Researcher: The target is a tetratricopeptide repeat protein from Cyanophyceae: MKGKVLTGLGELSQLQNDYETAFSYHTQAIAILEKLGAKCDLAEAYYQLGLTYQETGELAQSQDDFNRAIKLWEQINAPKQMARVRESIKK

The starting nanobody, numbered sequentially, is: DVQLQESGGGLVQAGGSLRLSCAASGSIDDFLLLGWWRQAPGKEREFVARIIRGHGSKLADSVKGRFTISIDSAENTLALQMNRLKPEDTAVYYCFAIGEDEYWGQGTQVTVSS

In silico complex, binder last:
Amino acid sequence: MKGKVLTGLGELSQLQNDYETAFSYHTQAIAILEKLGAKCDLAEAYYQLGLTYQETGELAQSQDDFNRAIKLWEQINAPKQMARVRESIKK
Amino acid sequence: DVQLQESGGGLVQAGGSLRLSCAASGSIDDFLLLGWWRQAPGKEREFVARIIRGHGSKLADSVKGRFTISIDSAENTLALQMNRLKPEDTAVYYCFAIGEDEYWGQGTQVTVSS
């Protein structure tokens, strides 16, 4: 619950161009979700972190986080979410 | 509960250097994001620098090339090396750390005289 809310706040901060606040929310979400073992929500948090890095032009870090999201969603057989990540990589 | 304590602030002439340190009561290796924000009188708190574990560091454009952020795991500290200081760098500098919660230090004053 708390991890998903933090991911949502990070997305909102990113839409407001408040990227450093978005980084804080996404990293906090990841810390919580990793301990919980919530693979689907953790993958979303990594994906959103990757989008934040993409917006700031930090492309190597973006790719690392997109790959982490893909691996997690692969582990739970989520091909639609993996496709969503691959679409973001092309942009 | 984690406590962060900054040190190394003070008064310095323009062009000078200071090194800020942030000591954590728990293991600094437990945090995914560590960084520094600052607040000048009458202004909102602004981003200075951060490290995200596994992803490296980022500095605000206003300090890029002059400041360096680093982690010393052996000393369990986060550091900010500030070179070529300018009067506009005058502020209270806050250490922050992100794990399952967000933690802030109490701040250390940096004053740069012209």

Modeller: All structures and outcomes here come from a prediction model, not measurement, and real binding may differ.

Researcher: What does H55G in the nanobody's CDR2 do?

Modeller: It is predicted to diminish binding. His55 lies against the target's Tyr53, Gln61 and Asp65, hydrogen bonding to Asp65 and, through a backbone bond, to Gln61. The mutant has no reliable pose, plausibly because glycine removes the side chain and loosens the loop.

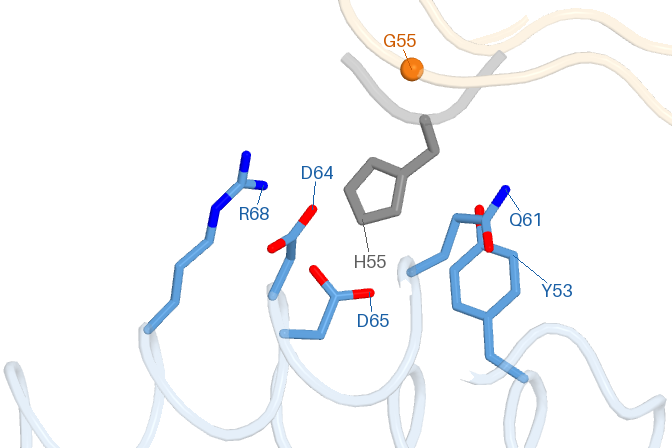
H55G overlaid on the earlier pose near target Tyr53, Gln61 and Asp65, with the old side chain gray, the new orange and target residues blue. The close-ups each come from a single predicted structure, whose polar contacts are dashed; only those that persist from model to model count as bonds in the text.

Researcher: And G99F, in CDR3?

Modeller: Predicted affinity decreases. Gly99 just grazes the target's Thr27, Gln28 and Ala31, and with phenylalanine the complex becomes uncertain. There may be no room for a ring so close to the helix.

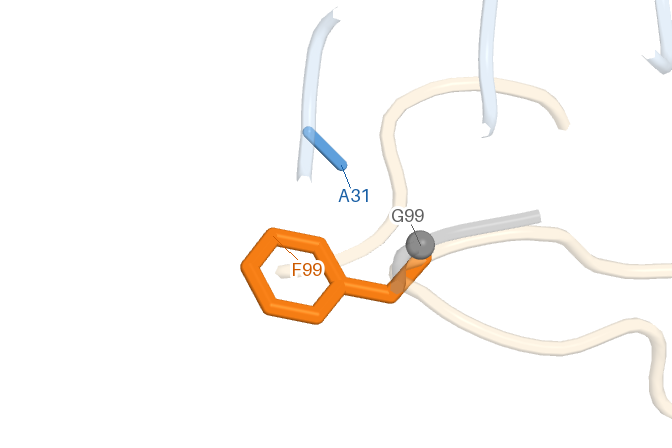
G99F beside target Ala31.

Researcher: What about L33I/E100G, in CDR1 and CDR3?

Modeller: The modelled interface deteriorates. Leu33 rests on the target's Phe23 and Thr27, while Glu100 lies along Ala31 and Ile32, forms a salt bridge with Lys35 and has a backbone hydrogen bond to Gln28. No dependable pose emerges. Losing the acid could explain that, but so could isoleucine's different branching.

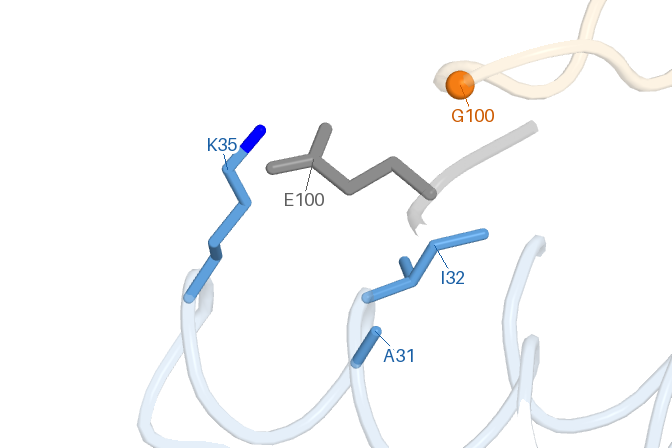
E100G with target Ala31, Ile32 and Lys35.

Researcher: How does I98L/D101G in CDR3 fare?

Modeller: It is predicted to be deleterious. Ile98 covers the target's Ser24, Thr27 and Gln28, and Asp101 pairs with Lys2. The mutant reshapes one side chain and removes the other, but its placement is too uncertain to show which matters.

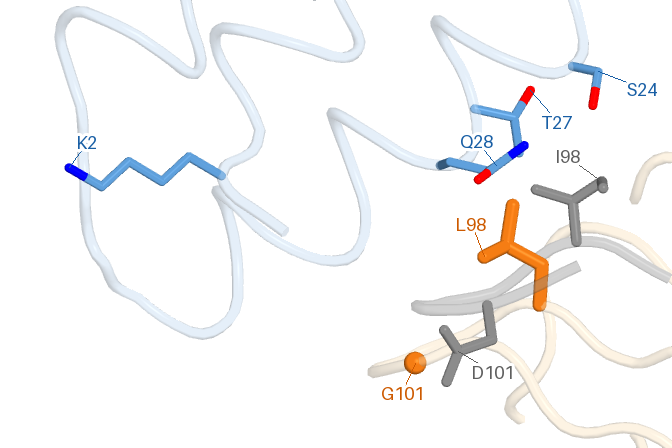
I98L/D101G with target Lys2, Ser24, Thr27 and Gln28.

Researcher: What happens with H55V/E102H?

Modeller: Predicted affinity falls, and the binding geometry is unresolved. Valine cannot reproduce His55's side-chain hydrogen bond to the target's Asp65, whereas Glu102 in CDR3 only skims Gln28. That makes position 55 the likelier cause, though the pair doesn't isolate it.

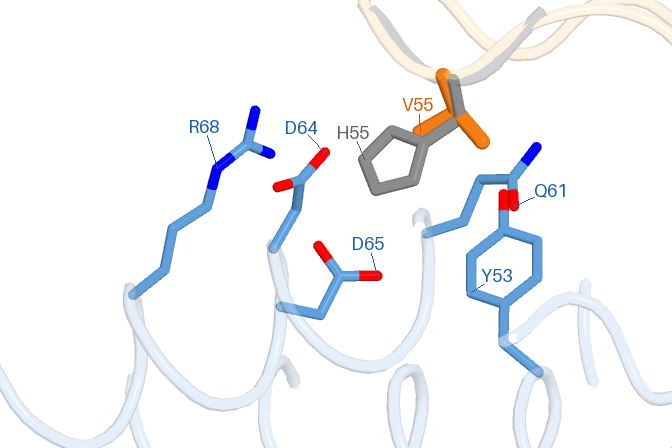
H55V overlaid on the earlier pose near target Tyr53, Gln61 and Asp65.

Researcher: And L32K/K58I, in CDR1 and CDR2?

Modeller: This pair is predicted to diminish binding. Leu32 sits on the target's Ile30 and Ala31, a nonpolar patch that may suit a charge poorly. The nanobody's Lys58 brushes the target's Glu20 and Glu58, so isoleucine removes a positive charge near acids. Without a trustworthy pose, both explanations are tentative.

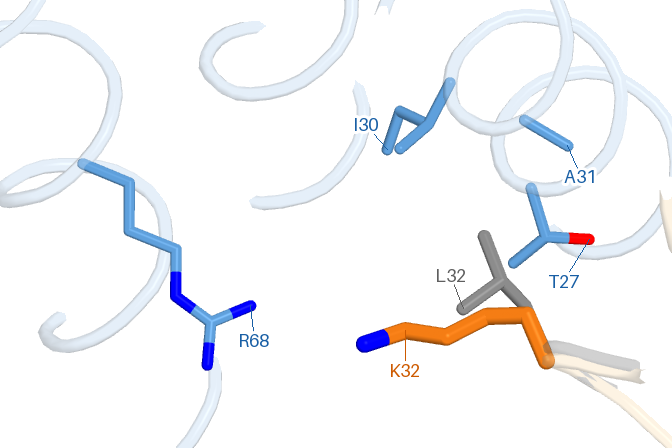
L32K overlaid on the earlier pose near target Thr27, Ile30 and Ala31.

Researcher: What does L32F/G99A give?

Modeller: The modelled interface deteriorates, and the nanobody finds no convincing position. Leu32 and Gly99 both adjoin the target's Ala31, and both grow larger, so crowding is a possible cause.

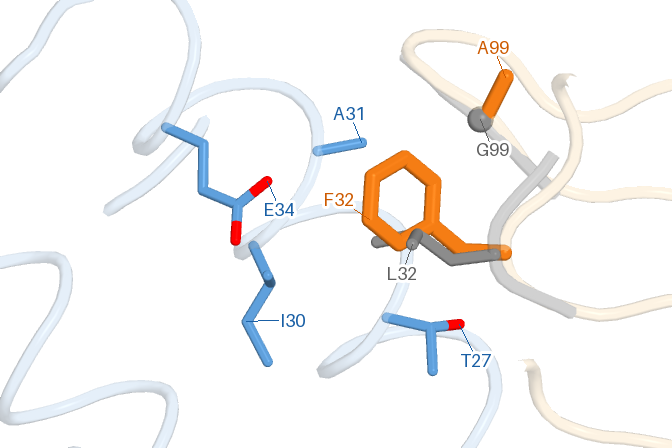
L32F/G99A with target Thr27, Ile30, Ala31 and Glu34.

Researcher: How about I98T/D101Q?

Modeller: Predicted affinity increases greatly, making this the current lead. Thr98 keeps isoleucine's contact with the target's Ser24 and Gln28, and adds a hydrogen bond to Thr27. Gln101 gives up the Lys2 salt bridge and only grazes Gln28.

The nanobody's Trp37 and Phe96 now reach the target's Glu20 and Ser24, respectively. Leu32 shifts from Ala31 to Thr27, and Glu100 loses its backbone bond to Gln28. A small polar residue at 98 may help the nanobody settle against this polar stretch, but neither mutation can take sole credit.

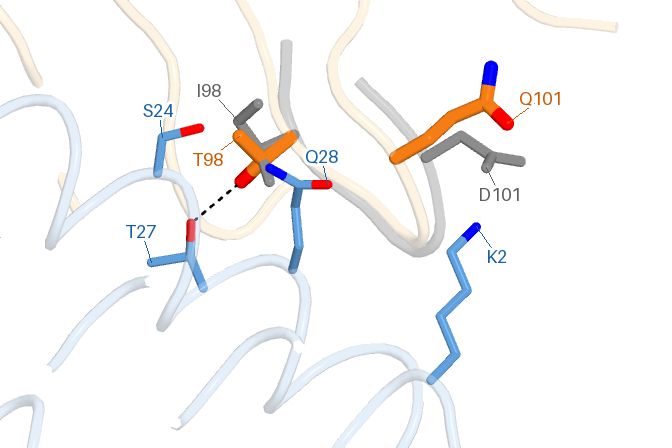
I98T/D101Q with target Lys2, Ser24, Thr27 and Gln28.

Researcher: On that background, what does R50K/S57K in CDR2 do?

Modeller: It is predicted to be deleterious. Arg50 forms salt bridges with the target's Glu20 and Glu58. Lys50 still lies on Glu20 and Phe23, but bridges only to Glu20, and Lys57 loses serine's faint contact with Glu58. Arginine's broad charged tip probably spans the acids better.

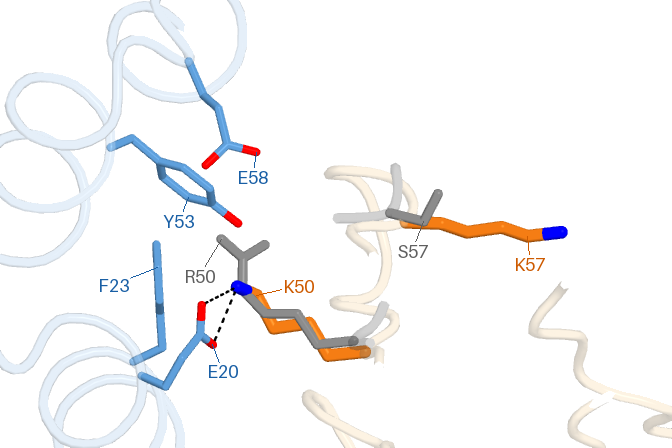
R50K/S57K with target Glu20, Phe23, Tyr53 and Glu58.

Researcher: And T98H?

Modeller: Predicted affinity drops sharply. Thr98 fits against the target's Ser24 and Gln28 while bonding to Thr27, but histidine leaves no credible pose. Being polar seems insufficient here, and the ring may be too bulky.

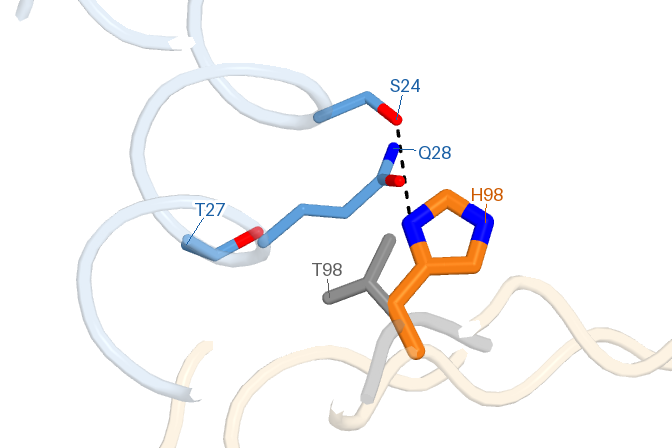
T98H with target Ser24, Thr27 and Gln28.

Researcher: What about H55I?

Modeller: The modelled interface deteriorates severely, with no well-defined arrangement remaining. Isoleucine offers a greasy surface for the target's Tyr53 but, like glycine and valine, has no side-chain donor to replace histidine's bond to Asp65.

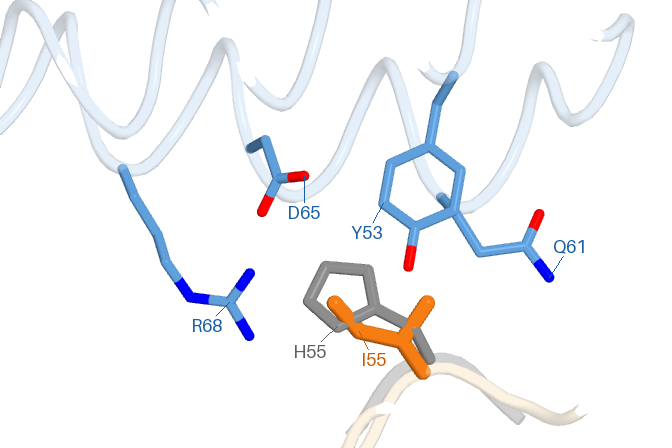
H55I with target Tyr53, Gln61, Asp65 and Arg68.

Researcher: And H55R?

Modeller: It is predicted to boost binding and joins the current lead. Arg55 retains the contact with the target's Tyr53 and the backbone bond to Gln61, extends to Leu49, and replaces the hydrogen bond to Asp65 with a salt bridge. Its reach and charge apparently outweigh any repulsion from the target's nearby Arg68.

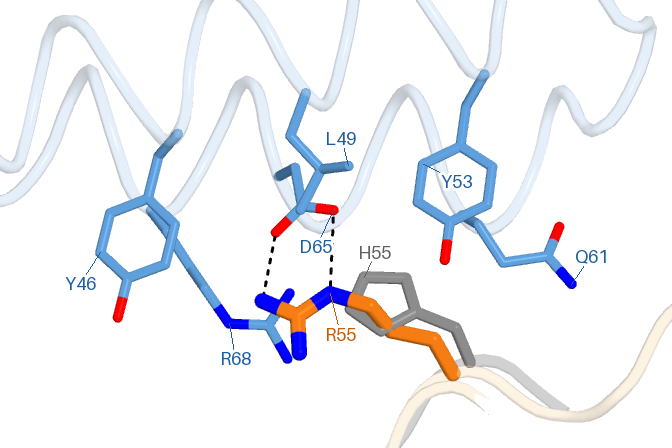
H55R with target Tyr46, Leu49, Tyr53, Gln61, Asp65 and Arg68.

Researcher: What comes of K58R/F96T, in CDR2 and CDR3?

Modeller: The modelled interface improves, and both mutations enter the current lead. The nanobody's Lys58 only skimmed the target's Thr56 and Glu58. Arginine hydrogen bonds to the Thr56 backbone and lies against Glu58, forming a salt bridge.

Meanwhile Thr96 loses phenylalanine's contact with the target's Ser24, Leu33 moves from Phe23 to Ser24, and Thr98 loses both its Ser24 contact and its Thr27 bond. Arginine's new interactions are the likeliest source of the gain, though it isn't tested alone.

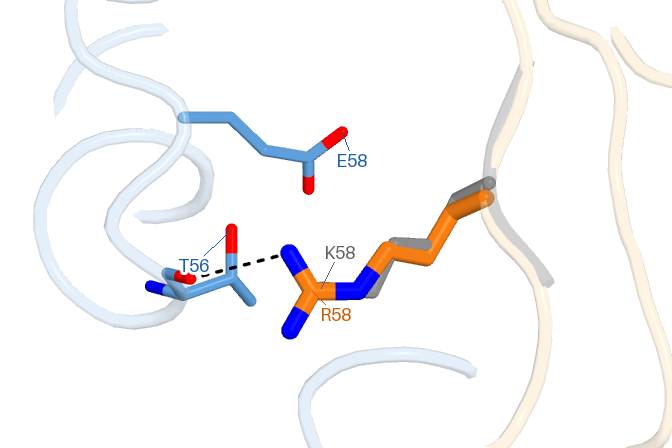
K58R with target Thr56 and Glu58.

Researcher: How does G99T/Q101D compare?

Modeller: It is predicted to diminish binding substantially. Thr99, like glycine, only brushes the target's Thr27, Gln28 and Ala31. Asp101 trades a faint Gln28 contact for the Lys2 salt bridge, and Leu32 regains Ala31. These contacts don't explain the loss, so an extra salt bridge is no guarantee of improvement.

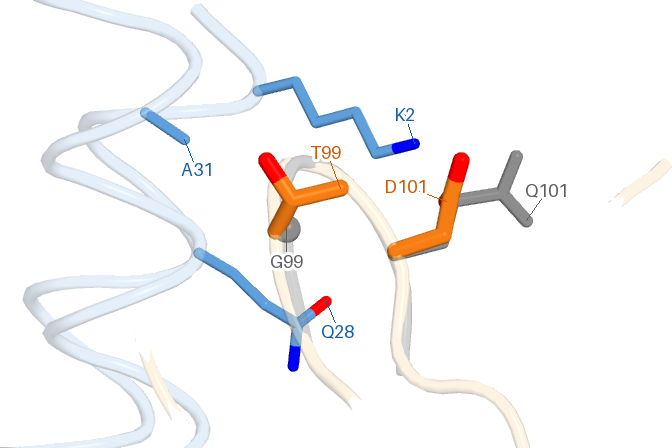
G99T/Q101D with target Lys2, Gln28 and Ala31.

Researcher: What does the reversion R55H do?

Modeller: Predicted affinity decreases steeply. Histidine keeps the contacts with the target's Tyr53 and Gln61, but no longer reaches Leu49 and offers Asp65 a hydrogen bond in place of the salt bridge. This single mutation supports the value of a long, positively charged side chain here.

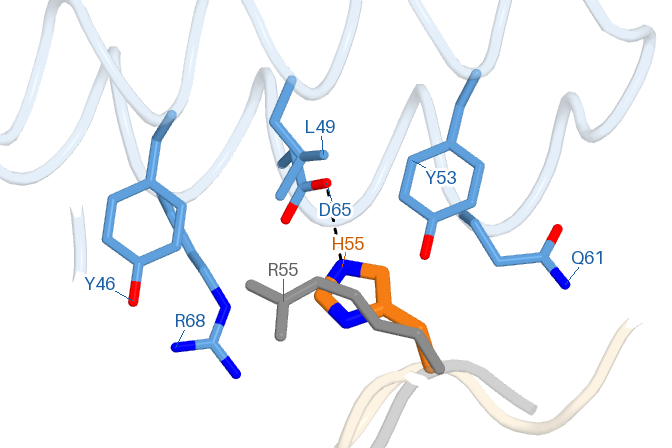
R55H with target Tyr46, Leu49, Tyr53, Gln61, Asp65 and Arg68.

Researcher: And G99T/Q101E?

Modeller: It is predicted to be deleterious, though less so than the aspartate version. Thr99 again adds no firm contact, and Glu101 merely grazes the target's Lys2 and Gln28. The contacts show no clear cause. The shared loss of glycine's flexibility could matter, as could an acid at 101.

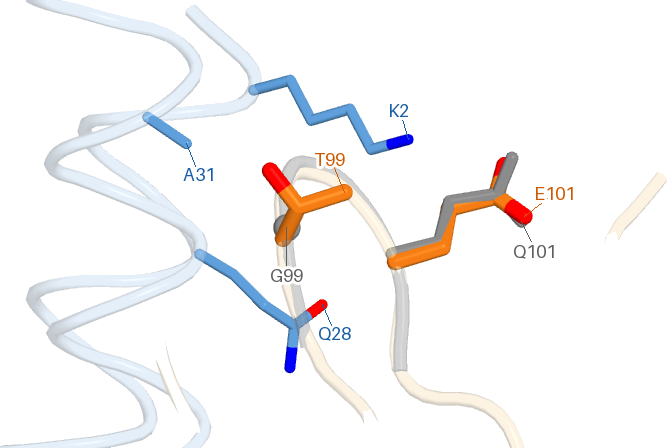
G99T/Q101E with target Lys2, Gln28 and Ala31.

Researcher: What about L32V/L33E in CDR1?

Modeller: The modelled interface deteriorates. Val32 keeps the target's Thr27 and Ile30 and adds Ala31, while Glu33 hydrogen bonds to Thr27 but loses leucine's contact with Ser24.

The nanobody's Arg50 gains hydrogen bonds to the target's Ser24 and Glu20 backbone, and Arg58 gains a salt bridge to Glu20. However, Trp37 and Arg50 no longer nestle against Glu20, and Arg50 loses its bridge to the target's Glu58. Placing an acid in the interface may be disturbing the neighbouring charge network.

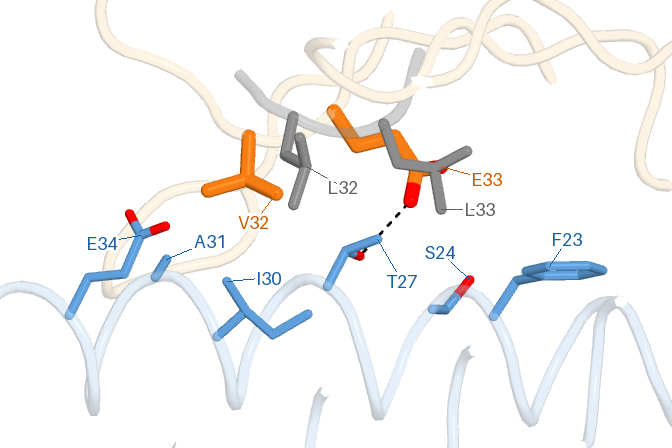
L32V/L33E with target Phe23, Ser24, Thr27, Ile30 and Ala31.

Researcher: And R50L/E100H?

Modeller: Predicted affinity falls a long way. Leu50 touches only the target's Glu20, losing Phe23 and the salt bridges to Glu20 and Glu58. His100 keeps Ile32 but loses Ala31 and the Lys35 bridge. The nanobody's Arg58 swings toward Glu20 and Phe23, abandoning its Thr56 bond, and Leu33 returns from Ser24 to Phe23. Lost charge pairing probably drives the decline, though the mutations' shares can't be separated.

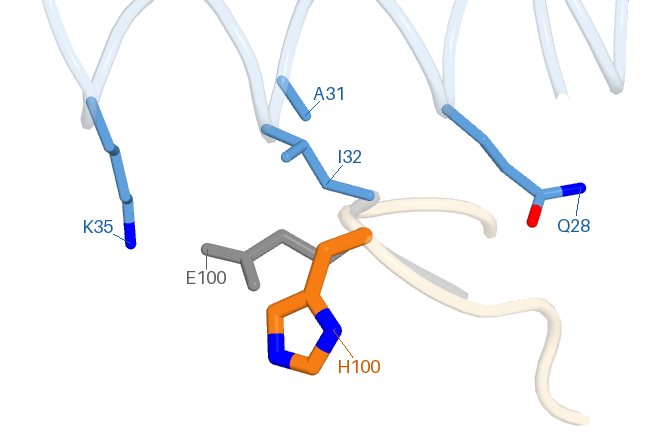
E100H with target Gln28, Ala31, Ile32 and Lys35.

Researcher: Which design comes out best overall?

Modeller: The current lead, H55R/K58R/F96T/I98T/D101Q, has a confidently modelled interface and is predicted to bind far better than the start. Its sequence is: DVQLQESGGGLVQAGGSLRLSCAASGSIDDFLLLGWWRQAPGKEREFVARIIRGRGSRLADSVKGRFTISIDSAENTLALQMNRLKPEDTAVYYCTATGEQEYWGQGTQVTVSS

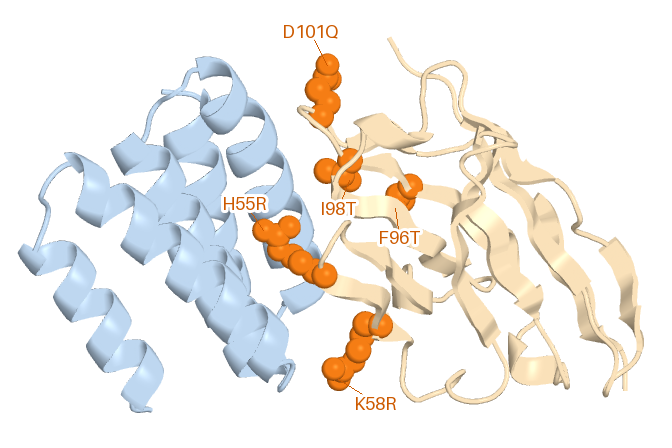
The final complex, with the target pale blue, the nanobody pale orange and the side chains that differ from the start as orange spheres.

Researcher: What does this target want from a binder?

Modeller: The predictions favor arginines in CDR2 facing the target's acids. Arg55 has the clearest support, pairing with Asp65 while lying on Leu49 and Tyr53. Arg50 spans the target's Glu20 and Glu58, and Arg58 engages Glu58 and the Thr56 backbone. In CDR3, they favor an acid at 100 for the target's Lys35.

The nanobody's Leu32, Leu33 and Ile52 supply nonpolar cover along the helix from Phe23 to Ile30, with framework Trp37 and Phe47 against Glu20. The preferred CDR3 has a compact threonine at 98, glycine at 99 and neutral glutamine at 101, with Glu102 hydrogen bonding to the target's Ser24.

The predictions argue against short or purely nonpolar residues at 55 and rings at 98 or 99. More tentatively, since the evidence comes from paired mutations, they disfavor replacing Arg50 or Glu100, putting charges at 32 or 33, and choosing an acid at 101 just to reach the target's Lys2.